Scientist: What is the target, and where does the binder sit on it?

Colleague: It is a haloacid dehalogenase-like hydrolase from Flavobacteriaceae, possibly one domain of it. The site combines largely hydrophobic strands with flanking helices and loops rich in charged residues. All structures and effects on binding here are computed, with nothing measured in an assay.

Scientist: The target sequence is: MKISFDFDSTLSEPEMQELALKFISKGVDVSVTTSRREKMQGLNFSNEDLFEVTDKLGINRDKVVFTNFNPKYQYLKDFDMHFDDDEVEINDINNFPIKCIGFFFEPKVNTNLEKQY

The starting binder, a 90-residue minibinder, is: MKIKTLKDVKKLADQFLFILRLILLVDDENREEAEDLISKIEDFLYENDEDEEEDYEEVYEEFEELYEEVNEYFKKNGYRFKLPPFEEEN

Structure prediction before any mutation:
């Protein structure tokens, strides 16, 4: 079984990091599939924030897929599931004839304190 | 996802089983409720396990109910997950 997580607003959050660790502990093959570029040309920053998380989780760096802003479904043909907060990417994955199931993770926007009852 | 045929509905129902079983690997707190949902979806697939398409409209309505039950399960248990949206294609 092979599953994938987006990084930004997904695996970057502690809640999803804990979920990924639980999957890894059960022997699931976990990867990261991100729209980022592997090399940050013309910029003074890197993917260090991403690699700090993947190193902490024990995800090998060769398990990080950089799509360079290309549609993610093109990189997910061998995956069973992908978690992402981007509805467009999830819809693309689920509308193409690949085995991968896109599972939508709602981004944390506002607390729903008024809806507690 | 776009749904035209009973095969599309059955494919989505299989995906719901896969998602629920994956969650059960890592979450025991609400195992019984998730197992009940899995059983309902398995029964749905068994009852509609024909080689040919049958009553599409009735099967689609039952599928919509399962979709809502699974999303309610996630919401009730504090998950920020939702099943992928789908639409019927004319």
């Amino acid at each position: 079984m092979k599953i994938s997580f987006d990084f930004d607003s997904t695996l970057s959050e502690p809640e999803m990091q804990e979920l990924a660790l639980k999957f890894i502990s059960k022997g699931v093959d976990v990867s990261v599939t991100t729209s980022r570029r592997e090399k940050m040309q013309g910029l003074n920053f890197s993917n260090e924030d991403l690699f700090e998380v993947t190193d902490k989780l024990g995800i090998n760096r060769d398990k990080v897929v950089f799509t360079n802003f290309n549609p993610k479904y093109q990189y997910l043909k061998d995956f069973d599931m992908h978690f992402d907060d981007d509805e467009v990417e999830i819809n693309d994955i689920n509308n193409f004839p690949i085995k991968c199931i896109g599972f939508f993770f709602e981004p944390k926007v506002n607390t729903n304190l008024e809806k507690q009852y | 996802m776009k749904i035209k045929t009973l095969k599309d509905v059955k494919k989505l129902a299989d995906q719901f089983l896969f998602i629920l079983r994956l969650i059960l690997l890592v979450d025991d707190e609400n195992r019984e409720e998730a197992e009940d949902l899995i059983s309902k979806i398995e029964d749905f697939l068994y009852e509609n396990d024909e080689d040919e398409e049958e009553d599409y409209e009735e099967v689609y309505e039952e599928f919509e109910e399962l979709y809502e039950e699974v999303n309610e399960y996630f919401k009730k248990n504090g998950y920020r997950f939702k099943l992928p949206p789908f639409e019927e294609e004319n």

What happens with E to P at position 87, in the binder's tail?

Colleague: Predicted affinity decreases. Neither residue makes a steady contact with the target. Binder R80 loses its salt bridge to target E13, but variants that fare well lose it too, so the contacts leave this unexplained.

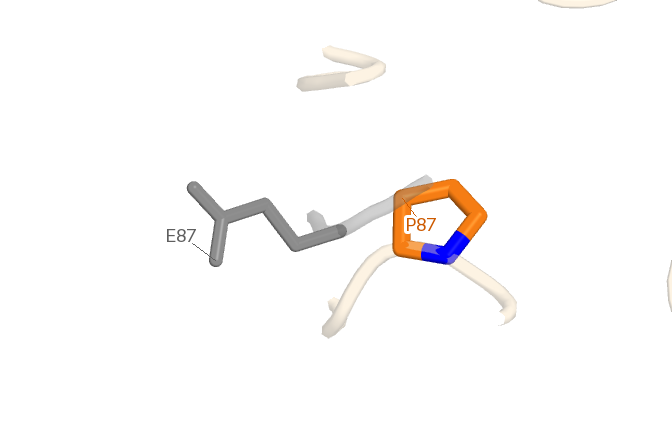
E to P at position 87, with no target residue near enough to draw; close-ups show old side chains in gray, new ones in orange and target residues in blue. Here and below, any dashes link polar atoms that lie close in one sampled model; the discussion ignores those that don't recur across predictions.

Scientist: And R to V at position 80, in the loop leading into that tail?

Colleague: This variant is predicted to bind more weakly. Arginine forms salt bridges with target E13 and E15, hydrogen-bonds to the backbone of E106, and lies against F105, P107 and K108. Valine keeps only the F105 contact. A small hydrophobic side chain probably suits these charged surroundings poorly.

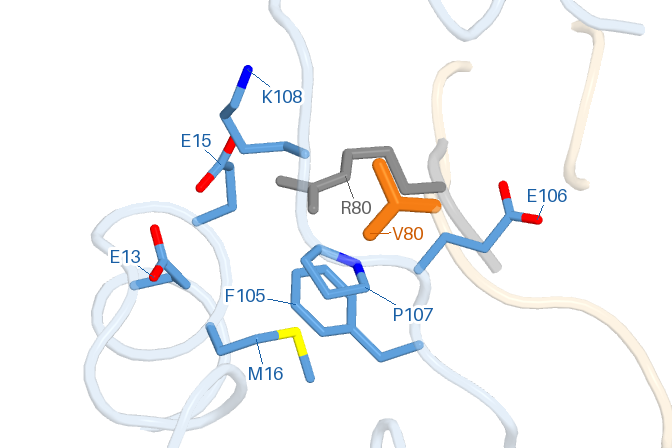
R to V at position 80, with target E13, E15, F105 and E106.

Scientist: What about M to H at position 1, the binder's N-terminus?

Colleague: Predicted affinity is essentially unchanged. Methionine grazes target N94 and N95, while histidine settles against N94, apparently to little effect. The starting design remains the running best.

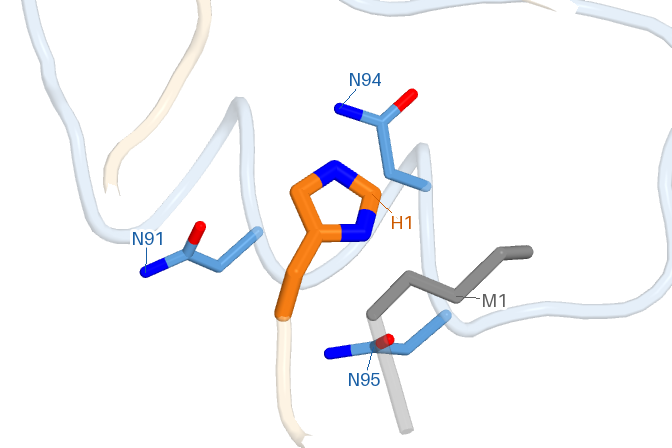
M to H at position 1, near target N91, N94 and N95.

Scientist: In the binder's first helix, how does F to W at position 18 fare?

Colleague: It makes little difference to predicted binding. Phenylalanine touches target M1, D80 and M81, whereas the larger tryptophan touches only M1, and binder R80 loses its bridge to target E13. The phenylalanine contacts may be worth little.

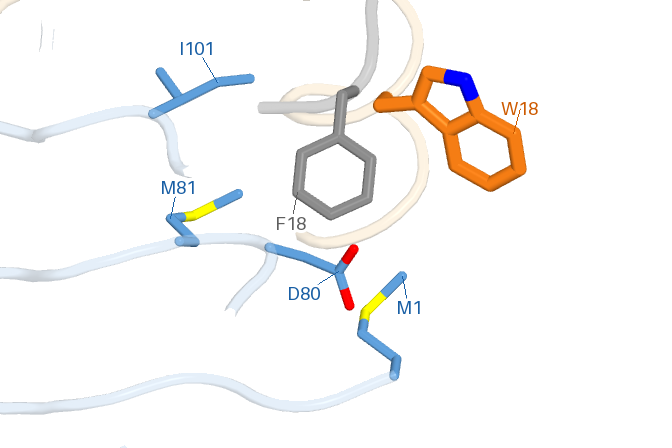
F to W at position 18, with target M1, D80, M81 and I101.

Scientist: Suppose we combine F to V at position 18 with K to R at position 82, in the tail.

Colleague: Predicted affinity increases greatly, and this becomes the running best. Valine touches only target D80. Nearby, binder Q15 gains a hydrogen bond to D80 and contact with K99, while binder L22 trades target F23 for V28. At 82, lysine had a backbone hydrogen bond with target F104 and a salt bridge to E106; arginine merely brushes F103 in this pose. Removing the ring may let the helix seat better, but neither edit can be credited alone.

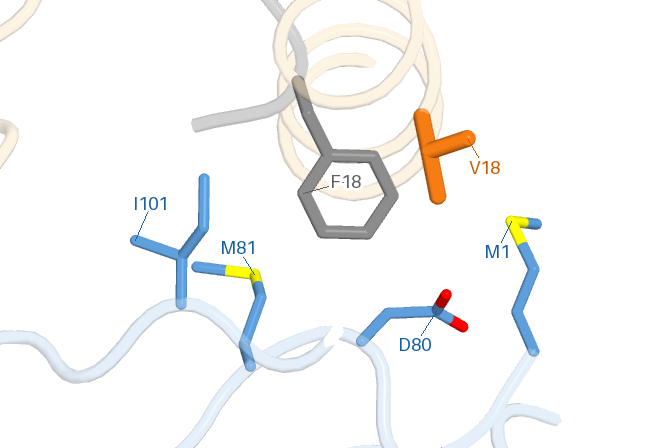
F to V at position 18, with target M1, D80, M81 and I101.

Scientist: On that new background, what does R to N at position 80 do?

Colleague: Predicted binding holds steady, and the edit is not kept. Asparagine gives up the salt bridge to target E15, but rests on F105 and makes a backbone hydrogen bond with E106. That bridge seems dispensable.

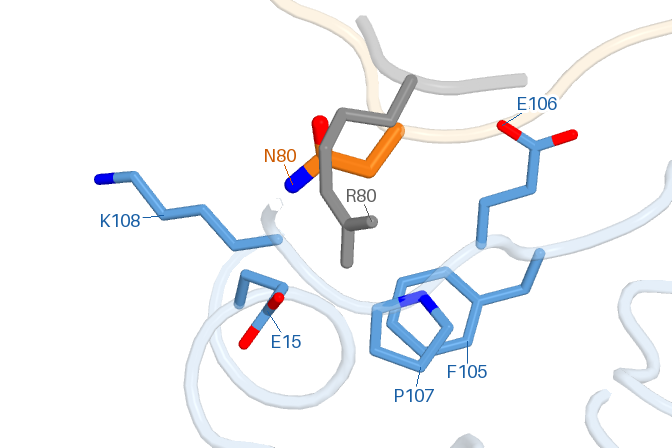
R to N at position 80, with target E15, F105, E106 and K108.

Scientist: What about M to D at position 1?

Colleague: The binder is predicted to bind more tightly, so the aspartate joins the running best. Methionine lay against target N94, and aspartate only skims N95. Its neighbor, binder K2, now contacts N94 and hydrogen-bonds to the backbone of target I93 and I98. The benefit is plausibly indirect, letting the lysine reach carbonyl oxygens that suit its positive charge.

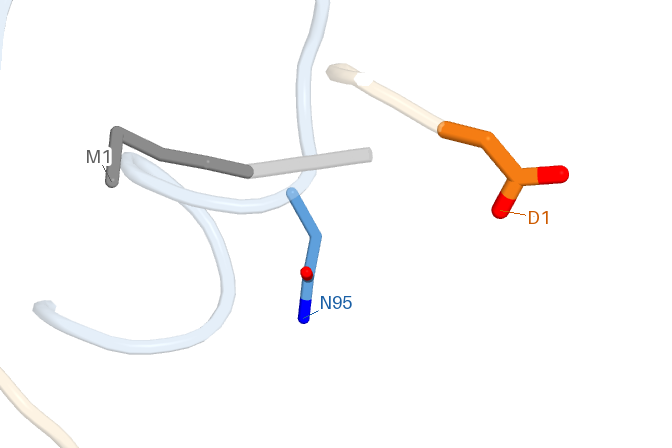
M to D at position 1, with target N95.

Scientist: Take R to I at position 82 together with E to R at position 89, both in the tail.

Colleague: Predicted affinity decreases. In the running best, R82 makes a backbone hydrogen bond with target F104; isoleucine instead leans on target E87 and F104. Position 89 loses a faint contact with target N95. Binder R80 also shifts, leaving target E15 and F105 to bond with F104 and E106. The tail's altered pairing may be the cost, though either edit could be responsible.

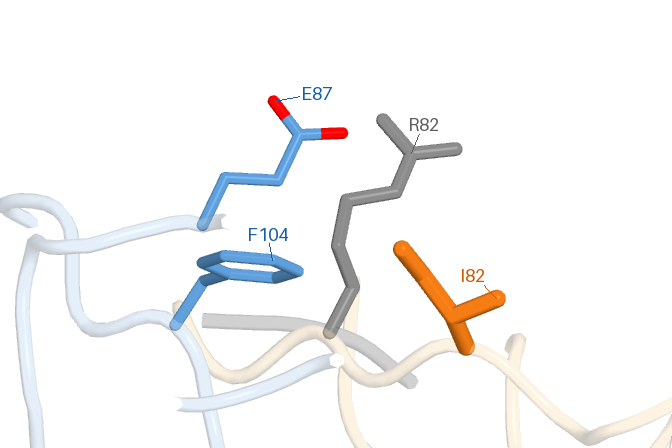
R to I at position 82, with target E87 and F104.

Scientist: How about Q to M at position 15, in the first helix, plus R to F at position 82?

Colleague: That pair is predicted to bind much more weakly. Glutamine hydrogen-bonds to target D80, including its backbone. Methionine cannot replace those bonds, and lies on target I101 and F103. Phenylalanine at 82 keeps the backbone bond to target F104 and adds packing there and on E106, while binder K2 loses its bonds to target I98 and C100. The added hydrophobic contact seems a poor trade for polar anchoring.

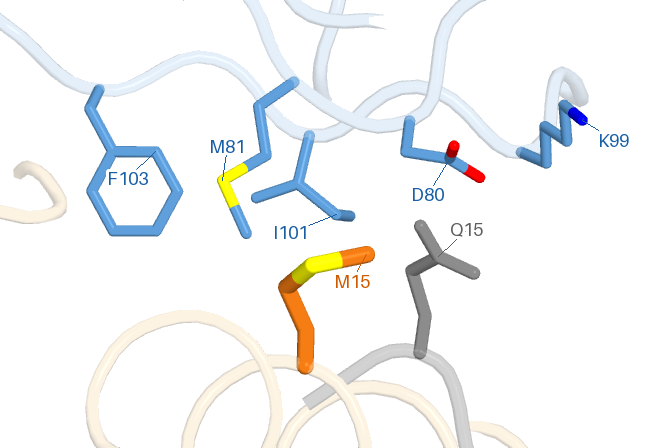
Q to M at position 15, with target D80, M81, K99, I101 and F103.

Scientist: Further along that helix, what comes of L to F at position 22?

Colleague: Predicted affinity decreases sharply. Leucine nestles among target M1, I3, V28 and M81. Phenylalanine keeps the others but loses V28, and binder K2 loses its bond to target I93. A rigid ring is probably the wrong shape for this hydrophobic hollow.

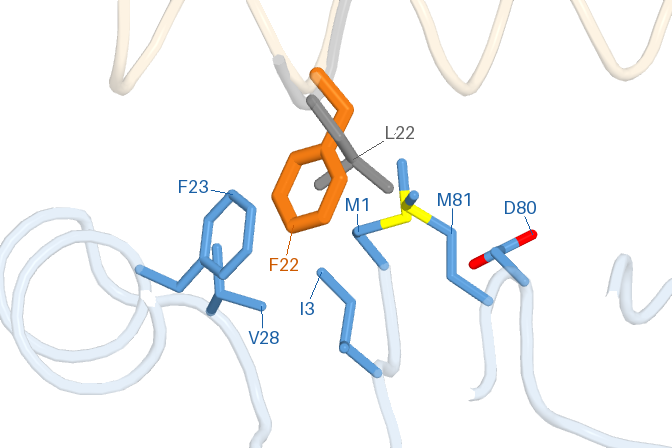
L to F at position 22, with target M1, I3, F23, V28 and M81.

Scientist: And V to Q at position 18 with R to Y at position 82?

Colleague: Much weaker binding is predicted. Valine sat against target D80, while glutamine hardly reaches it or target M1. Tyrosine keeps the backbone bond with target F104 and packs there and on E106. Binder Q15 loses a hydrogen bond to target D80, and K2 its bond to target I93. Both variants with a ring at 82 fare badly, but each carries another edit, so the ring is only a suspect.

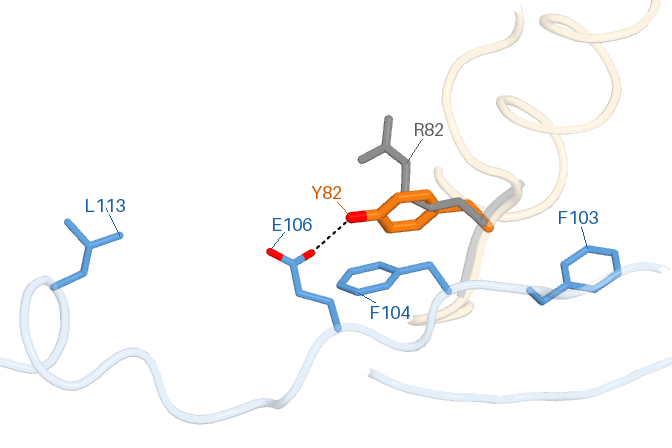
R to Y at position 82, with target F103, F104, E106 and L113.

Scientist: What of L to V at position 22 and L to M at position 25, about a helical turn apart?

Colleague: Together they are predicted to bind more weakly. Valine touches target M1 and F23 but loses I3, V28 and M81, and binder V18 comes away from target D80. Methionine at 25 meets target K26 just as leucine did. Valine may be too short for the hollow, although this variant does not isolate it.

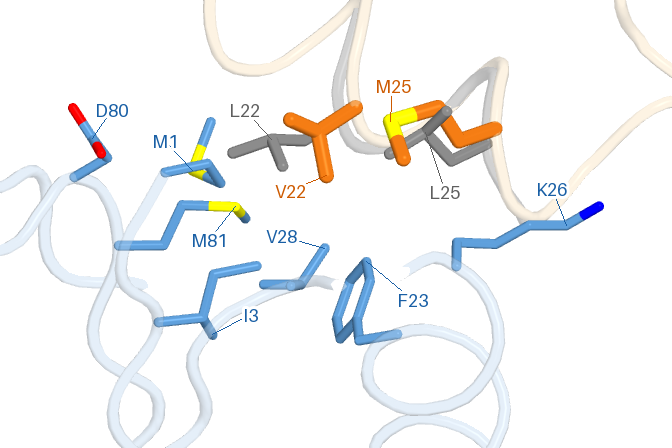
L to V at position 22 and L to M at position 25, with target M1, I3, F23, K26, V28 and M81.

Scientist: What does V to I at position 18 do alone?

Colleague: Predicted affinity stays about level, so valine remains. Isoleucine keeps the contact with target D80 and adds M1. There seems to be room for another methylene group, without much reward.

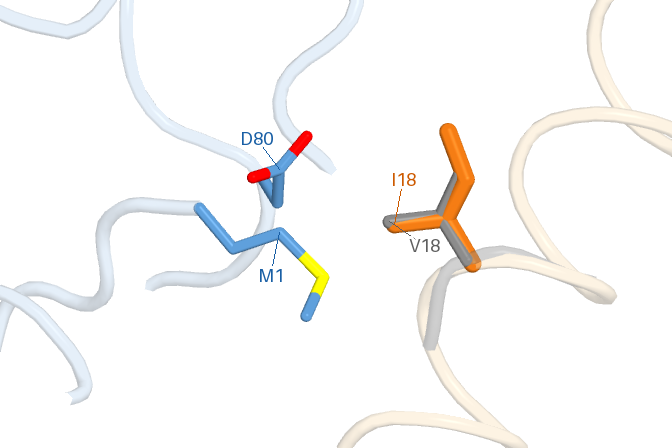
V to I at position 18, with target M1 and D80.

Scientist: Next door, how does I to T at position 19 turn out?

Colleague: It decreases predicted affinity. Both residues touch target M81, I101 and F103, but threonine brings a hydroxyl into that nonpolar patch, which is likely unfavorable. Binder K2 also loses its hold on target I93, N94 and N95.

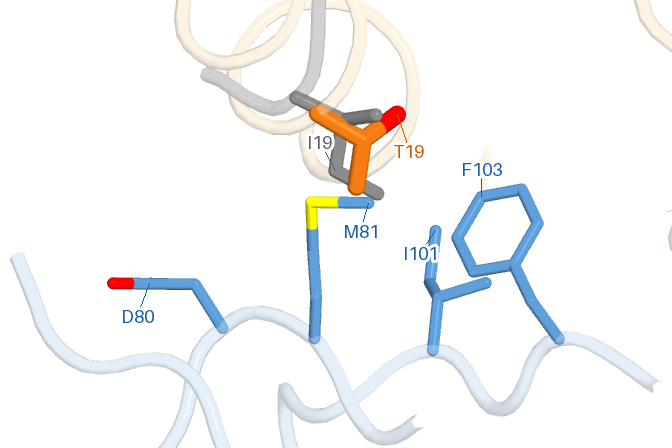
I to T at position 19, with target D80, M81, I101 and F103.

Scientist: What if we reverse a charge, with R to E at position 80?

Colleague: There is no appreciable change in predicted binding, and arginine stays. Glutamate loses the backbone bonds to target E106 and P107 and faces the like charge of E15, but keeps F105 and forms a salt bridge with K108. With both signs of charge nearby, the target can apparently accommodate either.

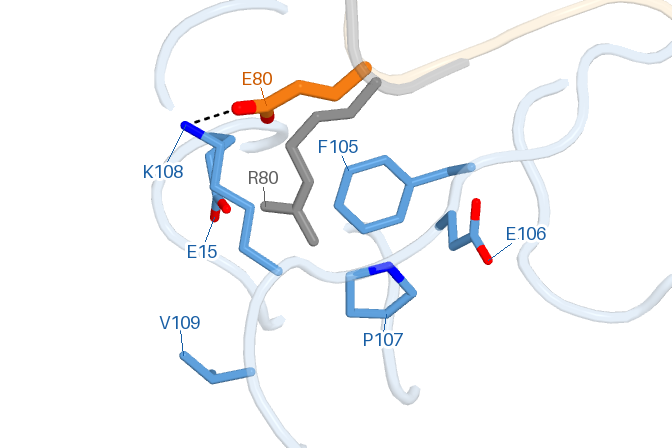
R to E at position 80, with target E15, F105, E106 and K108.

Scientist: And I to V at position 19?

Colleague: The variant is predicted to bind about as tightly, and is not carried forward. Valine loses target I101 but keeps M81 and F103, while binder Q15 gains a bond to the backbone of target K99. Since valine is close to threonine in size, polarity is the likelier reason for threonine's result.

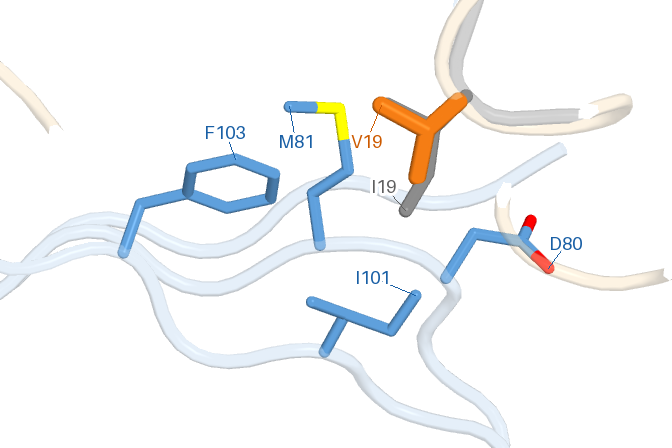
I to V at position 19, with target D80, M81, I101 and F103.

Scientist: Back in the tail, what about L to I at position 83?

Colleague: Predicted affinity increases, making this the running best. Leucine touched target F103, and isoleucine spans both I101 and F103. Binder P84 gains target F104, F86 gains target N94, and K2 gains target F96, although binder F16 leaves I101. Beta-branched isoleucine favors an extended backbone, which may help the tail lie along the target's strand.

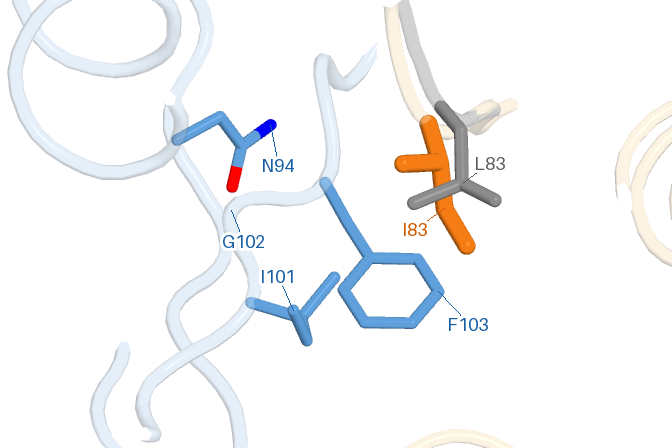
L to I at position 83, with target N94, I101, G102 and F103.

Scientist: With that isoleucine in place, what does R to N at position 80 do?

Colleague: Predicted affinity again barely moves, so arginine is retained. Asparagine loses the salt bridge to target E15 and the bond to P107, but keeps F105, K108 and the backbone pairing with E106. Binder F81 gains target M16. A neutral polar residue appears sufficient here.

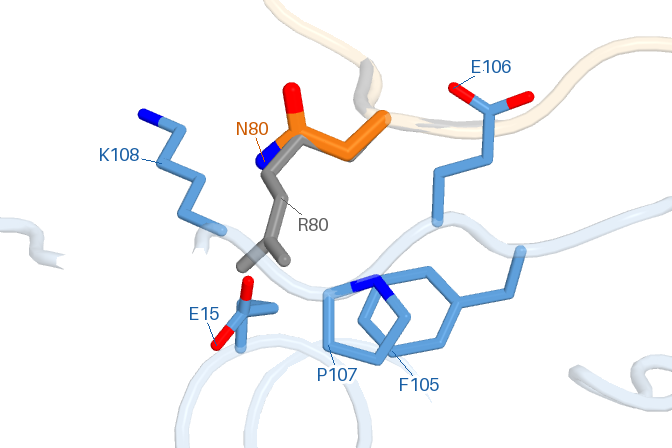
R to N at position 80, with target E15, F105, E106 and K108.

Scientist: Which design is best overall?

Colleague: The one combining M to D at position 1, F to V at position 18, K to R at position 82 and L to I at position 83. It is predicted to bind far more tightly than the start, with a confidently modelled interface. Its sequence is: DKIKTLKDVKKLADQFLVILRLILLVDDENREEAEDLISKIEDFLYENDEDEEEDYEEVYEEFEELYEEVNEYFKKNGYRFRIPPFEEEN

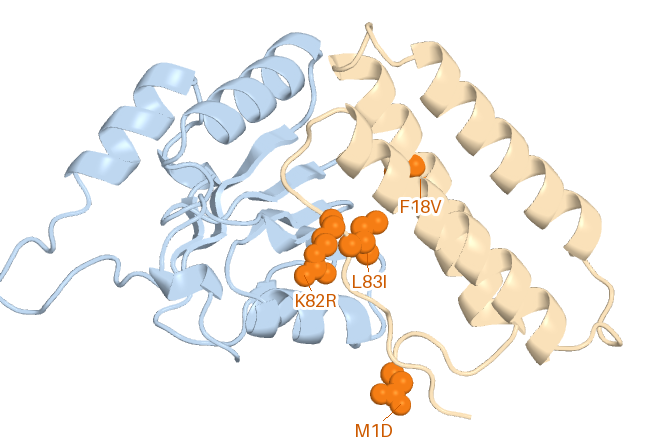
The final complex, with the target pale blue, the binder pale orange and side chains that differ from the start as orange spheres.

Scientist: So what does this target want from a binder?

Colleague: The predictions favor aliphatic side chains on its hydrophobic strands: leucine at binder position 22 among target M1, I3, V28 and M81, isoleucine or valine at 19, and isoleucine at 83 over target I101 and F103. Valine or isoleucine suits position 18.

Around that core they favor polar anchors: binder Q15 bonding to target D80, and K2 reaching the target's backbone, helped by aspartate at position 1. In the final model, binder R82 pairs with the backbone of target F104 and forms salt bridges to target E87 and E106. Position 80 accepts polar residues, whether positive, negative or neutral.

The predictions argue against phenylalanine at binder position 22, threonine at 19, valine at 80 and proline at 87. More tentatively, because those edits came in pairs, they argue against shortening L22, replacing Q15, putting glutamine at 18, or placing a hydrophobic or aromatic residue at 82.